Reshaping a minibinder against a HEPN domain-containing protein

The target was a HEPN domain-containing protein, or possibly one domain of it: MRFSRVEAEYWFKQGVEDFRLAEKLLSDGRYNYSAFLTHQAAEKTLTTLIIEVLREIPPRIHNLLELGESLRKTGIDMAEVEDDLKYLNPHYLTSRYPDAANGIPTEVYSRRMAELCLQSAARVLAWAENLLEKK

The starting design was a helical minibinder of 74 residues: QSKIKKIARKLRKSLVKFTKKNPGLDVKDVVKVFRLLFAIRRSDDDEEARRLLRRAIRAFRRLIRKIRRRRRRQ

This is the structural model for those sequences.
């Protein structure tokens, strides 16, 4: 895969590394941390697309739906990953902060929750990779 | 390269759709297939990319067989 912008390449590679760490954390039973990194993998993947495809400065936000809207406004079909982004979006805060989690994050996250996050992030990465290779 | 990239892209699209339609799949099995597909992008030569693609296809076929077995038990 070739990038026209080195900055986009770095964001994508770091997103892939976040995904790999999320997978390892899941296998280690660290579910809230795994979920957090799946959100980060998706965020960096959307950031990659904003830089590489839209040729824009990415906004400094963590809301996956807002990042996704930036892409949708330019005609990118987001339908395939919209539910995955909605699923991942809350985990930016919920995975780390007790008031957002309504409890202790390390205790309220389950293996199943982290598994679904990982699967959603995998779909987002695969979808983005297809978009990037079309160029 | 061009042929391998095109097949991998089709397989990624198919896997995304398949996993959305079959939410009861073991996530470890699903992620294994995605991981193999991501590894093709990192490969330096056609032989390695071809090996990874064959492994991904086999792993995806295993997912399909697991769904078929589950349906037969019901």
């Amino acid at each position: 895969m070739r990038f026209s912008r080195v900055e986009a390449e770095y964001w994508f590679k770091q997103g892939v590394e976040d995904f790999r760490l999320a997978e390892k954390l899941l296998s280690d039973g660290r579910y809230n941390y795994s979920a957090f990194l799946t959100h980060q993998a998706a965020e960096k993947t959307l950031t990659t697309l904003i830089i590489e495809v839209l040729r824009e400065i990415p906004p400094r936000i963590h809301n996956l739906l807002e990042l996704g809207e930036s892409l949708r406004k330019t005609g990118i079909d987001m339908a395939e990953v919209e539910d995955d982004l909605k699923y991942l979006n809350p985990h930016y805060l919920t995975s780390r902060y007790p008031d957002a989690a309504n409890g202790i994050p390390t205790e309220v996250y389950s293996r199943r929750m982290a598994e679904l996050c990982l699967q959603s992030a995998a779909r987002v990465l695969a979808w983005a990779e297809n978009l990037l290779e079309k160029k | 390269q061009s042929k391998i990239k095109k097949i991998a892209r089709k397989l990624r699209k198919s896997l995304v759709k398949f996993t959305k339609k079959n939410p009861g799949l073991d996530v470890k099995d699903v992620v294994k297939v995605f991981r193999l597909l991501f590894a093709i992008r990192r490969s330096d030569d056609d032989e390695e990319a071809r090996r990874l693609l064959r492994r991904a296809i086999r792993a995806f076929r295993r997912l399909i067989r697991k769904i078929r077995r589950r349906r037969r038990r019901q």

The site lay mostly on target helices, where the nonpolar F19, L118, A122, L125 and A126 sat among polar Q119 and N130, basic R20, R112 and R123, and acidic E23, E80, E115, E129 and E133. The binder met this surface with its first two helices. Each mutant was made from, and compared with, the working design, meaning the best one so far. Nothing was measured; all structures and effects on binding were computed.

The first swap was R9K, in helix 1, where the arginine lay against target N130 and formed a salt bridge with E133. The mutant came out behind in the prediction. Lysine hydrogen-bonded to the backbone of N130 but lost the bridge, perhaps because its reach is shorter.

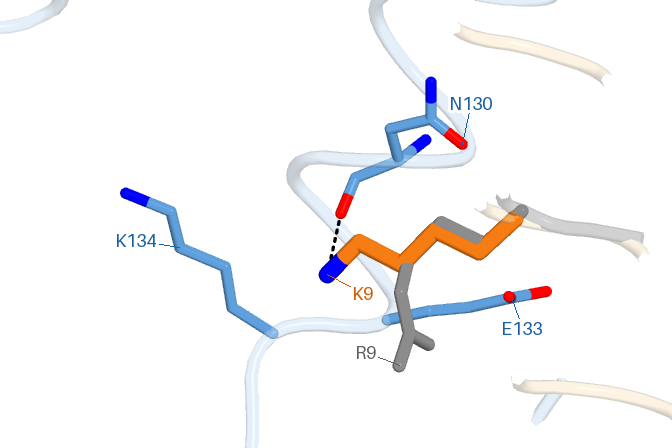
R9K beside target N130, E133 and K134, with the old side chain gray, the new one orange and target residues blue. Only one of the repeated predictions is pictured each time, with dashes for its possible hydrogen bonds; the text goes by what most predictions agree on, which may be fewer bonds.

The next mutant combined L25M, F38L and R42T. Loop residue L25 grazed target R112; in helix 2, F38 covered target F19, A122, L125 and A126, while R42 rested against the like-charged target R20. A large drop in affinity was predicted. M25 only brushed target Q119, L38 made glancing contact with target V16 and E129, and T42 had no lasting partner. Lost packing at position 38 was a plausible cause, though the swaps were not separated.

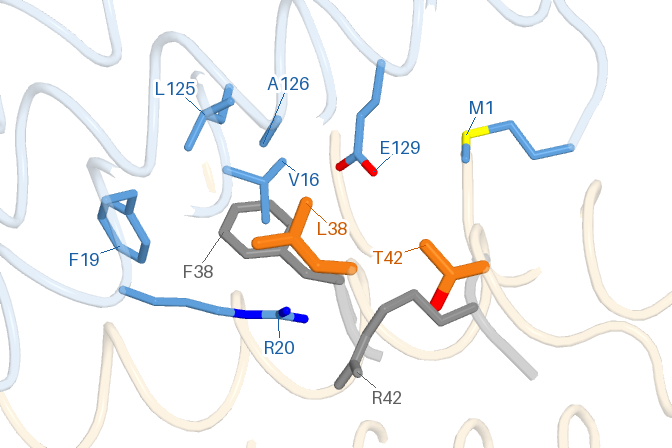
F38L and R42T, with target residues including F19, R20, L125 and A126.

R12I, P23A and V27L were made together. R12, in helix 1, touched target A126, bridged to E129 and E133, and hydrogen-bonded to N130. Loop residue P23 skimmed target R112, and V27, in helix 2, met target E115 and Q119. This mutant fell far behind in the prediction. It could not be placed reliably on the target, leaving no contacts to interpret.

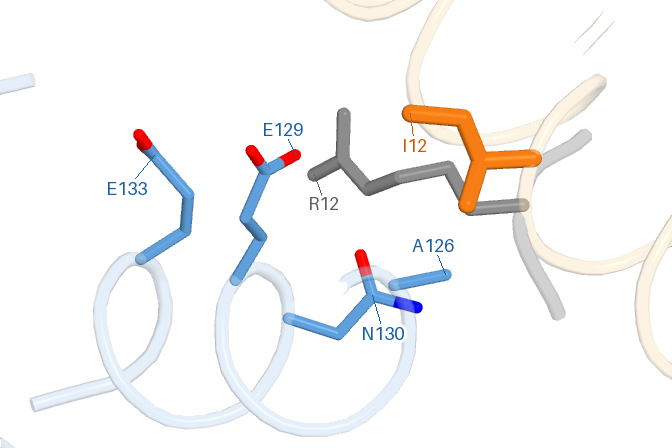
R12I with target A126, E129, N130 and E133.

V27H changed only the valine lying against target E115 and Q119. It was expected to reduce affinity sharply. Histidine reached target L26 and hydrogen-bonded to E115, but farther along the helix binder F38 lost contact with target A122. The larger ring may have disturbed the seating of helix 2.

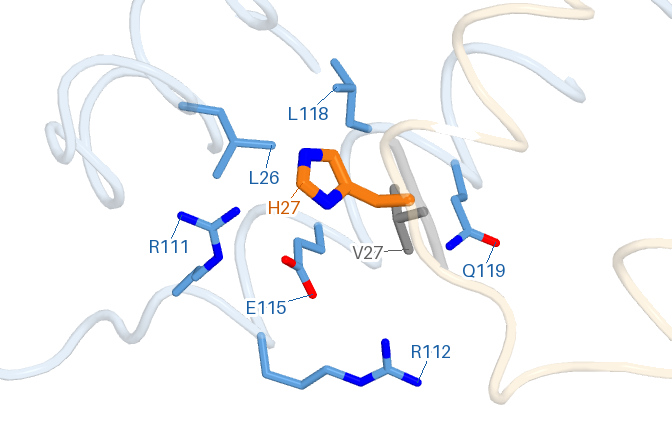
V27H among target residues including L26, E115, L118 and Q119.

R12F put an aromatic ring in place of the arginine that bridged to target E129 and E133. The prediction put it far behind, with no trustworthy binding geometry. Phenylalanine can supply neither the charge nor the hydrogen bonds of arginine, which probably mattered beside these acids.

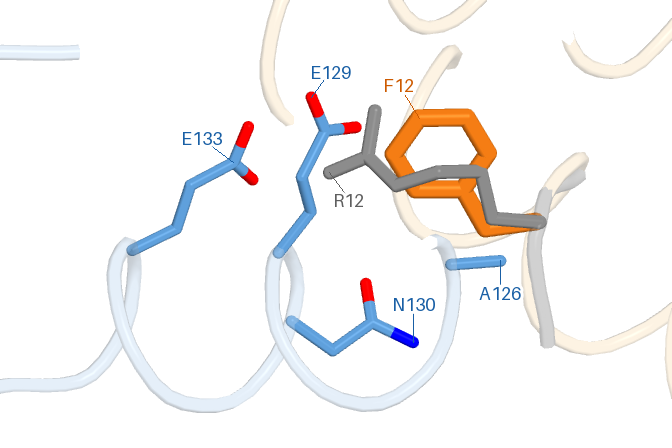
R12F with target A126, E129, N130 and E133.

Still on the starting sequence, V16T, F38R and R71Q were combined. Binder V16, in helix 1, touched target E80 and R123, F38 covered the nonpolar patch around target A122, and R71, in helix 3, had no steady partner. The mutant came out ahead in the prediction and became the working design. T16 kept the valine's neighbors, Q71 remained uninvolved, and R38 formed a salt bridge with target E129. Binder R12 meanwhile left E129 and paired with target E80. The new charge pairing may have outweighed the lost aromatic packing, but no single swap could be credited.

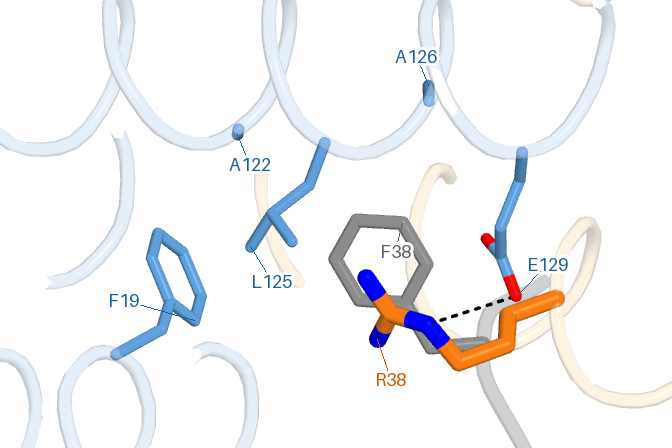
F38R with target F19, A122, L125, A126 and E129.

Q1M altered the binder's N-terminal residue, which had no stable contact with the target. Predicted affinity was about the same, and the swap was not kept. Methionine found no partner either.

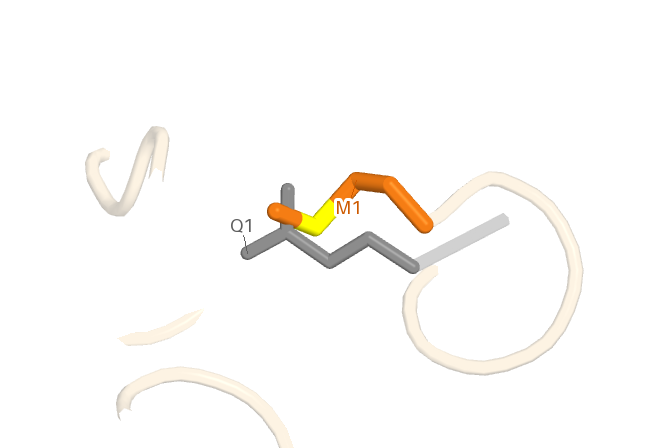
Q1M, with no target residue near enough to draw.

R12F was then made in the new working design, where the arginine paired with target E80 and lay against A126 and N130. Modelled affinity fell steeply, and the binder's placement became uncertain. The position seemed to need arginine's chemistry even with a different acidic partner.

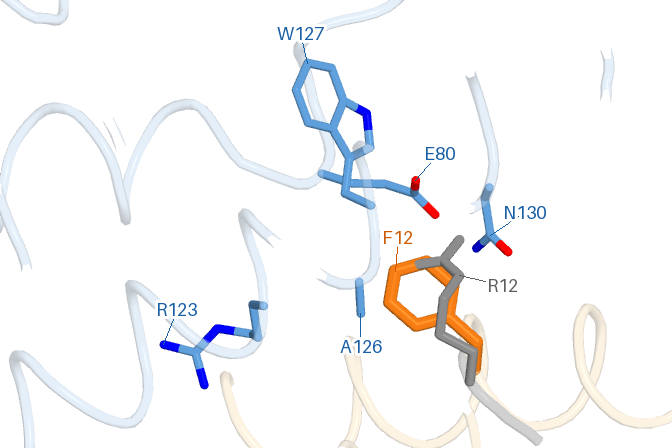
R12F with target E80, R123, A126, W127 and N130.

R38N shortened and neutralized the side chain that bridged to target E129. The mutant trailed far behind in the prediction. Asparagine still hydrogen-bonded to E129, and binder R42 picked up a salt bridge to it. Neither apparently replaced a long, positive side chain at position 38.

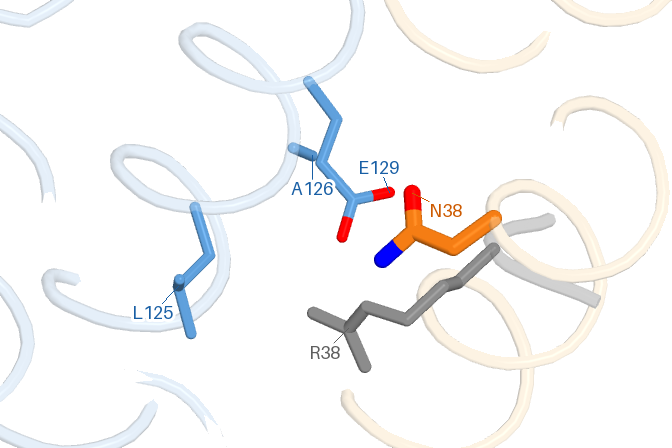
R38N with target L125, A126 and E129.

Another mutant carried R12L, V27A and V31I. R12 had paired with target E80; in helix 2, V27 touched target E115, L118 and Q119, and V31 touched target F19 and L118. The combination was expected to reduce affinity greatly. L12 only grazed target A126 and A27 retained just E115, whereas I31 kept the valine's contacts. The losses at positions 12 and 27 were thus the likelier causes.

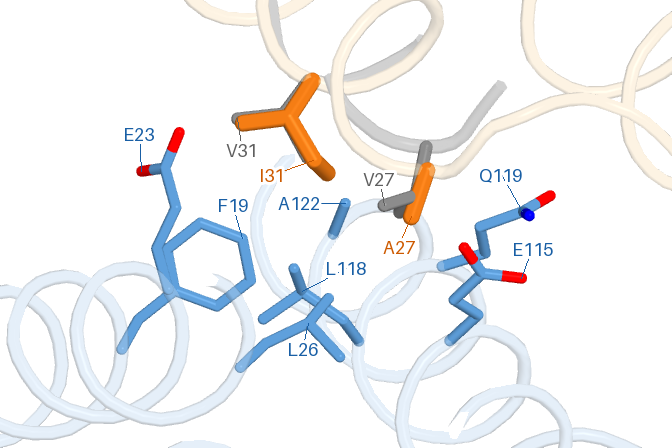
V31I and V27A, with target residues including F19, E115, L118 and Q119.

V27T placed a hydroxyl on the side chain nestled against target E115, L118 and Q119. It was expected to enhance affinity and was carried forward. Threonine preserved those contacts and hydrogen-bonded to Q119, which gave up its bond to the backbone of binder P23. Nearly the same shape as valine, threonine probably added polarity without the bulk of histidine.

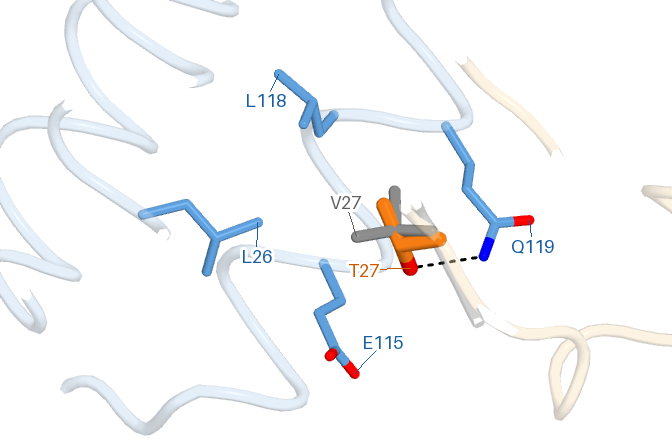
V27T with target L26, E115, L118 and Q119.

R41L replaced a helix 2 arginine that bridged to target E129 and E133. The mutant came out behind in the prediction. Leucine made only faint contact with target M1 and E133, and binder R12 shifted from target E80 to the vacated acids. This acidic edge appeared to favor a positive partner.

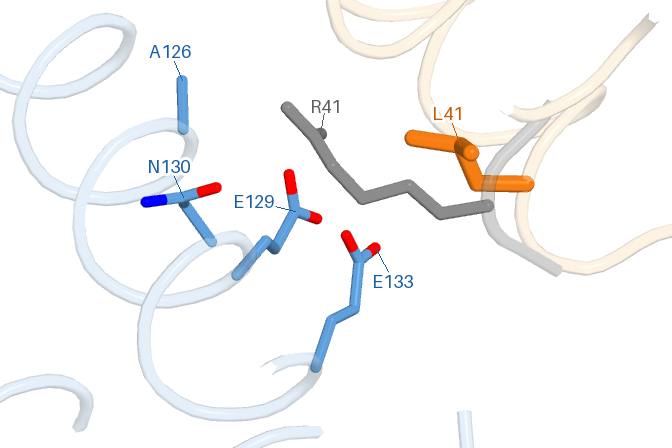
R41L with target A126, E129, N130 and E133.

V31N, F34W and R35Q changed the middle of helix 2. V31 had touched target F19, E23 and L118, F34 lay across target A122, R123 and A126, and R35 bridged to target E23. Predicted affinity dropped sharply, and no dependable arrangement of the complex emerged. Polarity on a nonpolar patch, a bulkier ring and a lost charge could each have contributed.

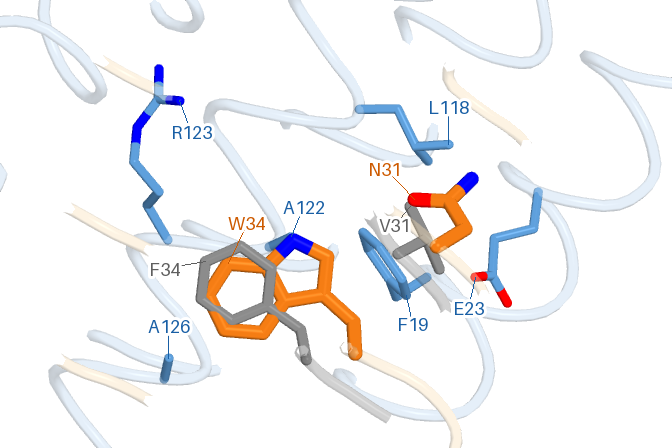
F34W and V31N with target F19, E23, L118, A122, R123 and A126.

With T27 now present, R12F was applied to the arginine spanning target E80, A126 and N130. It landed far behind in the prediction. This time the ring settled against target A126 and W127, but the salt bridge was gone and binder T16 also lost touch with E80. Nonpolar packing seemed a poor substitute.

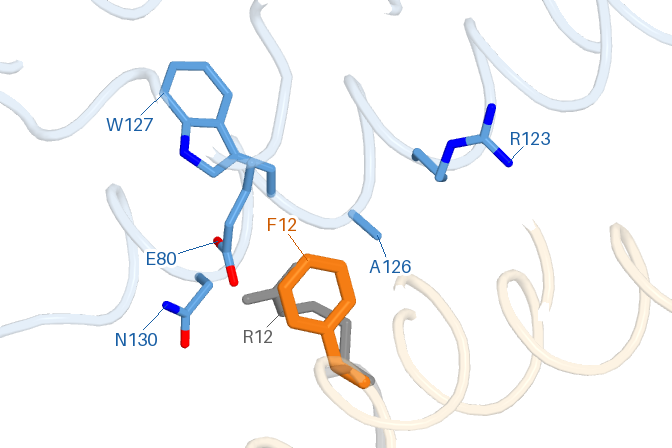
R12F beside target E80, R123, A126, W127 and N130.

S43A changed a loop serine just past helix 2 that had no persistent target contact. The prediction was essentially level, and serine stayed. Alanine also made no steady contact, and a new bridge from binder K5 to target E133 brought no evident benefit.

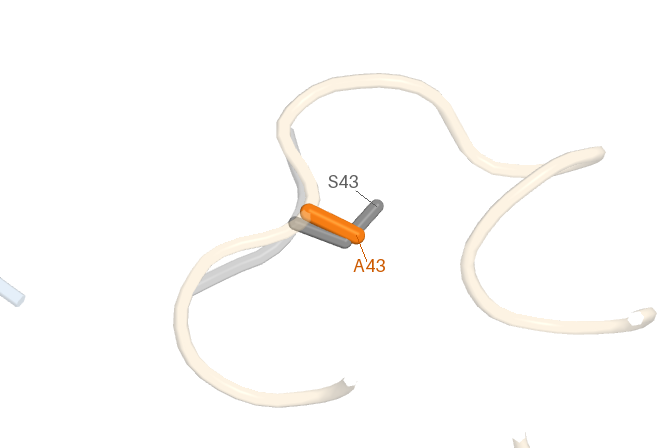
S43A, with no target residue close enough to show.

T16I enlarged the binder residue resting on target E80 and R123. Expected affinity hardly moved, so threonine was retained. Isoleucine touched target R123, A126 and W127, while binder R12 lost its bridge to E80 and leaned toward E129. The gains and losses may have cancelled.

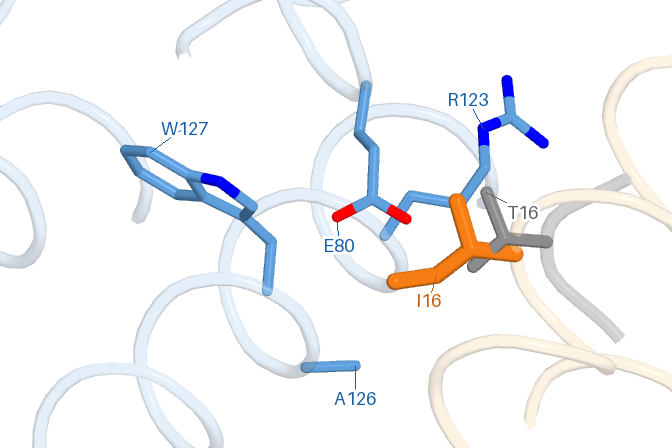
T16I with target E80, R123, A126 and W127.

G24W added a large ring to the loop between helices 1 and 2, where glycine just brushed target R112. The mutant moved ahead in the prediction and became the working design. Tryptophan also only brushed R112, so the contacts did not explain the gain.

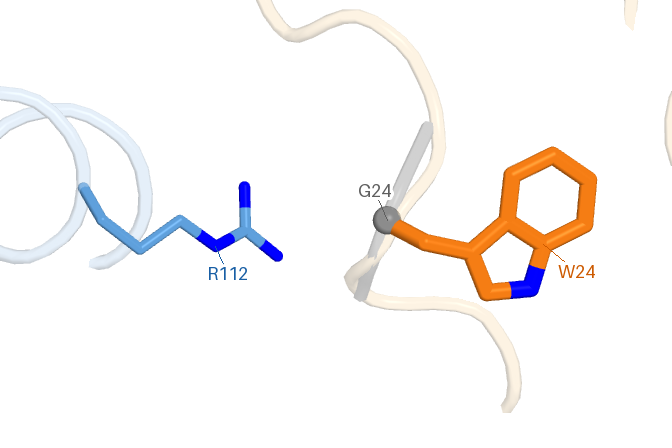
G24W beside target R112.

R9K, R12F and W24D were then combined. R9 had bridged to target E133 and R12 to target E80, while W24 skimmed target R112. The prediction placed this mutant far behind. D24 gained a salt bridge with R112, but K9 sat near the like-charged target K134, and binder F12 touched only target A126. The earlier single swaps suggested that the two lost arginines were largely responsible.

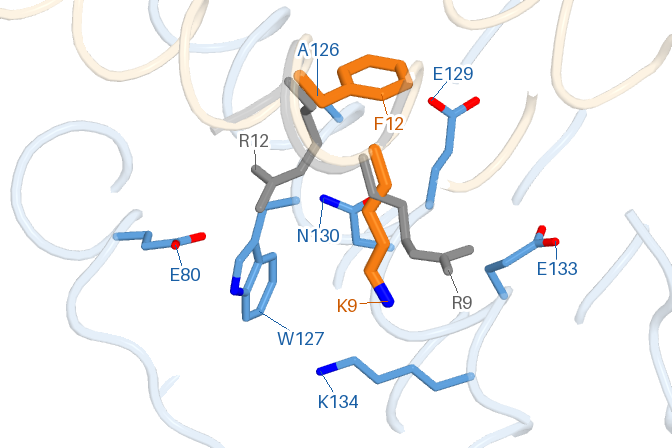
R12F and R9K, with target residues including E80, A126, E133 and K134.

The best design carried V16T, G24W, V27T, F38R and R71Q, and came out far ahead of the start in the prediction, with a confidently modelled interface: QSKIKKIARKLRKSLTKFTKKNPWLDTKDVVKVFRLLRAIRRSDDDEEARRLLRRAIRAFRRLIRKIRRRQRRQ

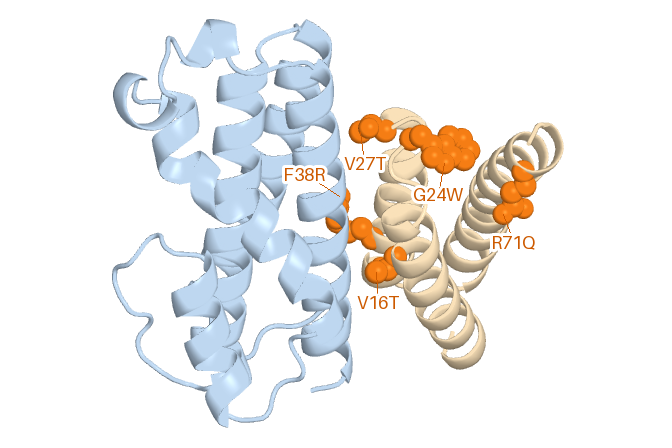
The whole final complex, with the target pale blue, the binder pale orange and side chains that differ from the start as orange spheres.

For this target, the predictions favored a nonpolar center bordered by long, positive side chains. In the center, binder V31 lay on target F19 and L118, and F34 on target A122, R123 and A126, though neither was varied alone. Around them, binder R9 paired with target E133, R12 with E80, R35 with E23, R38 with E129, and R41 with E129 and E133. Position 27 favored a small, branched side chain able to hydrogen-bond to target Q119. Position 16 accepted threonine or isoleucine, and tryptophan was preferred to glycine at 24 for unclear reasons. The predictions argued against a hydrophobic residue at 12 above all, and also against histidine at 27, asparagine at 38, leucine at 41 and even lysine at 9.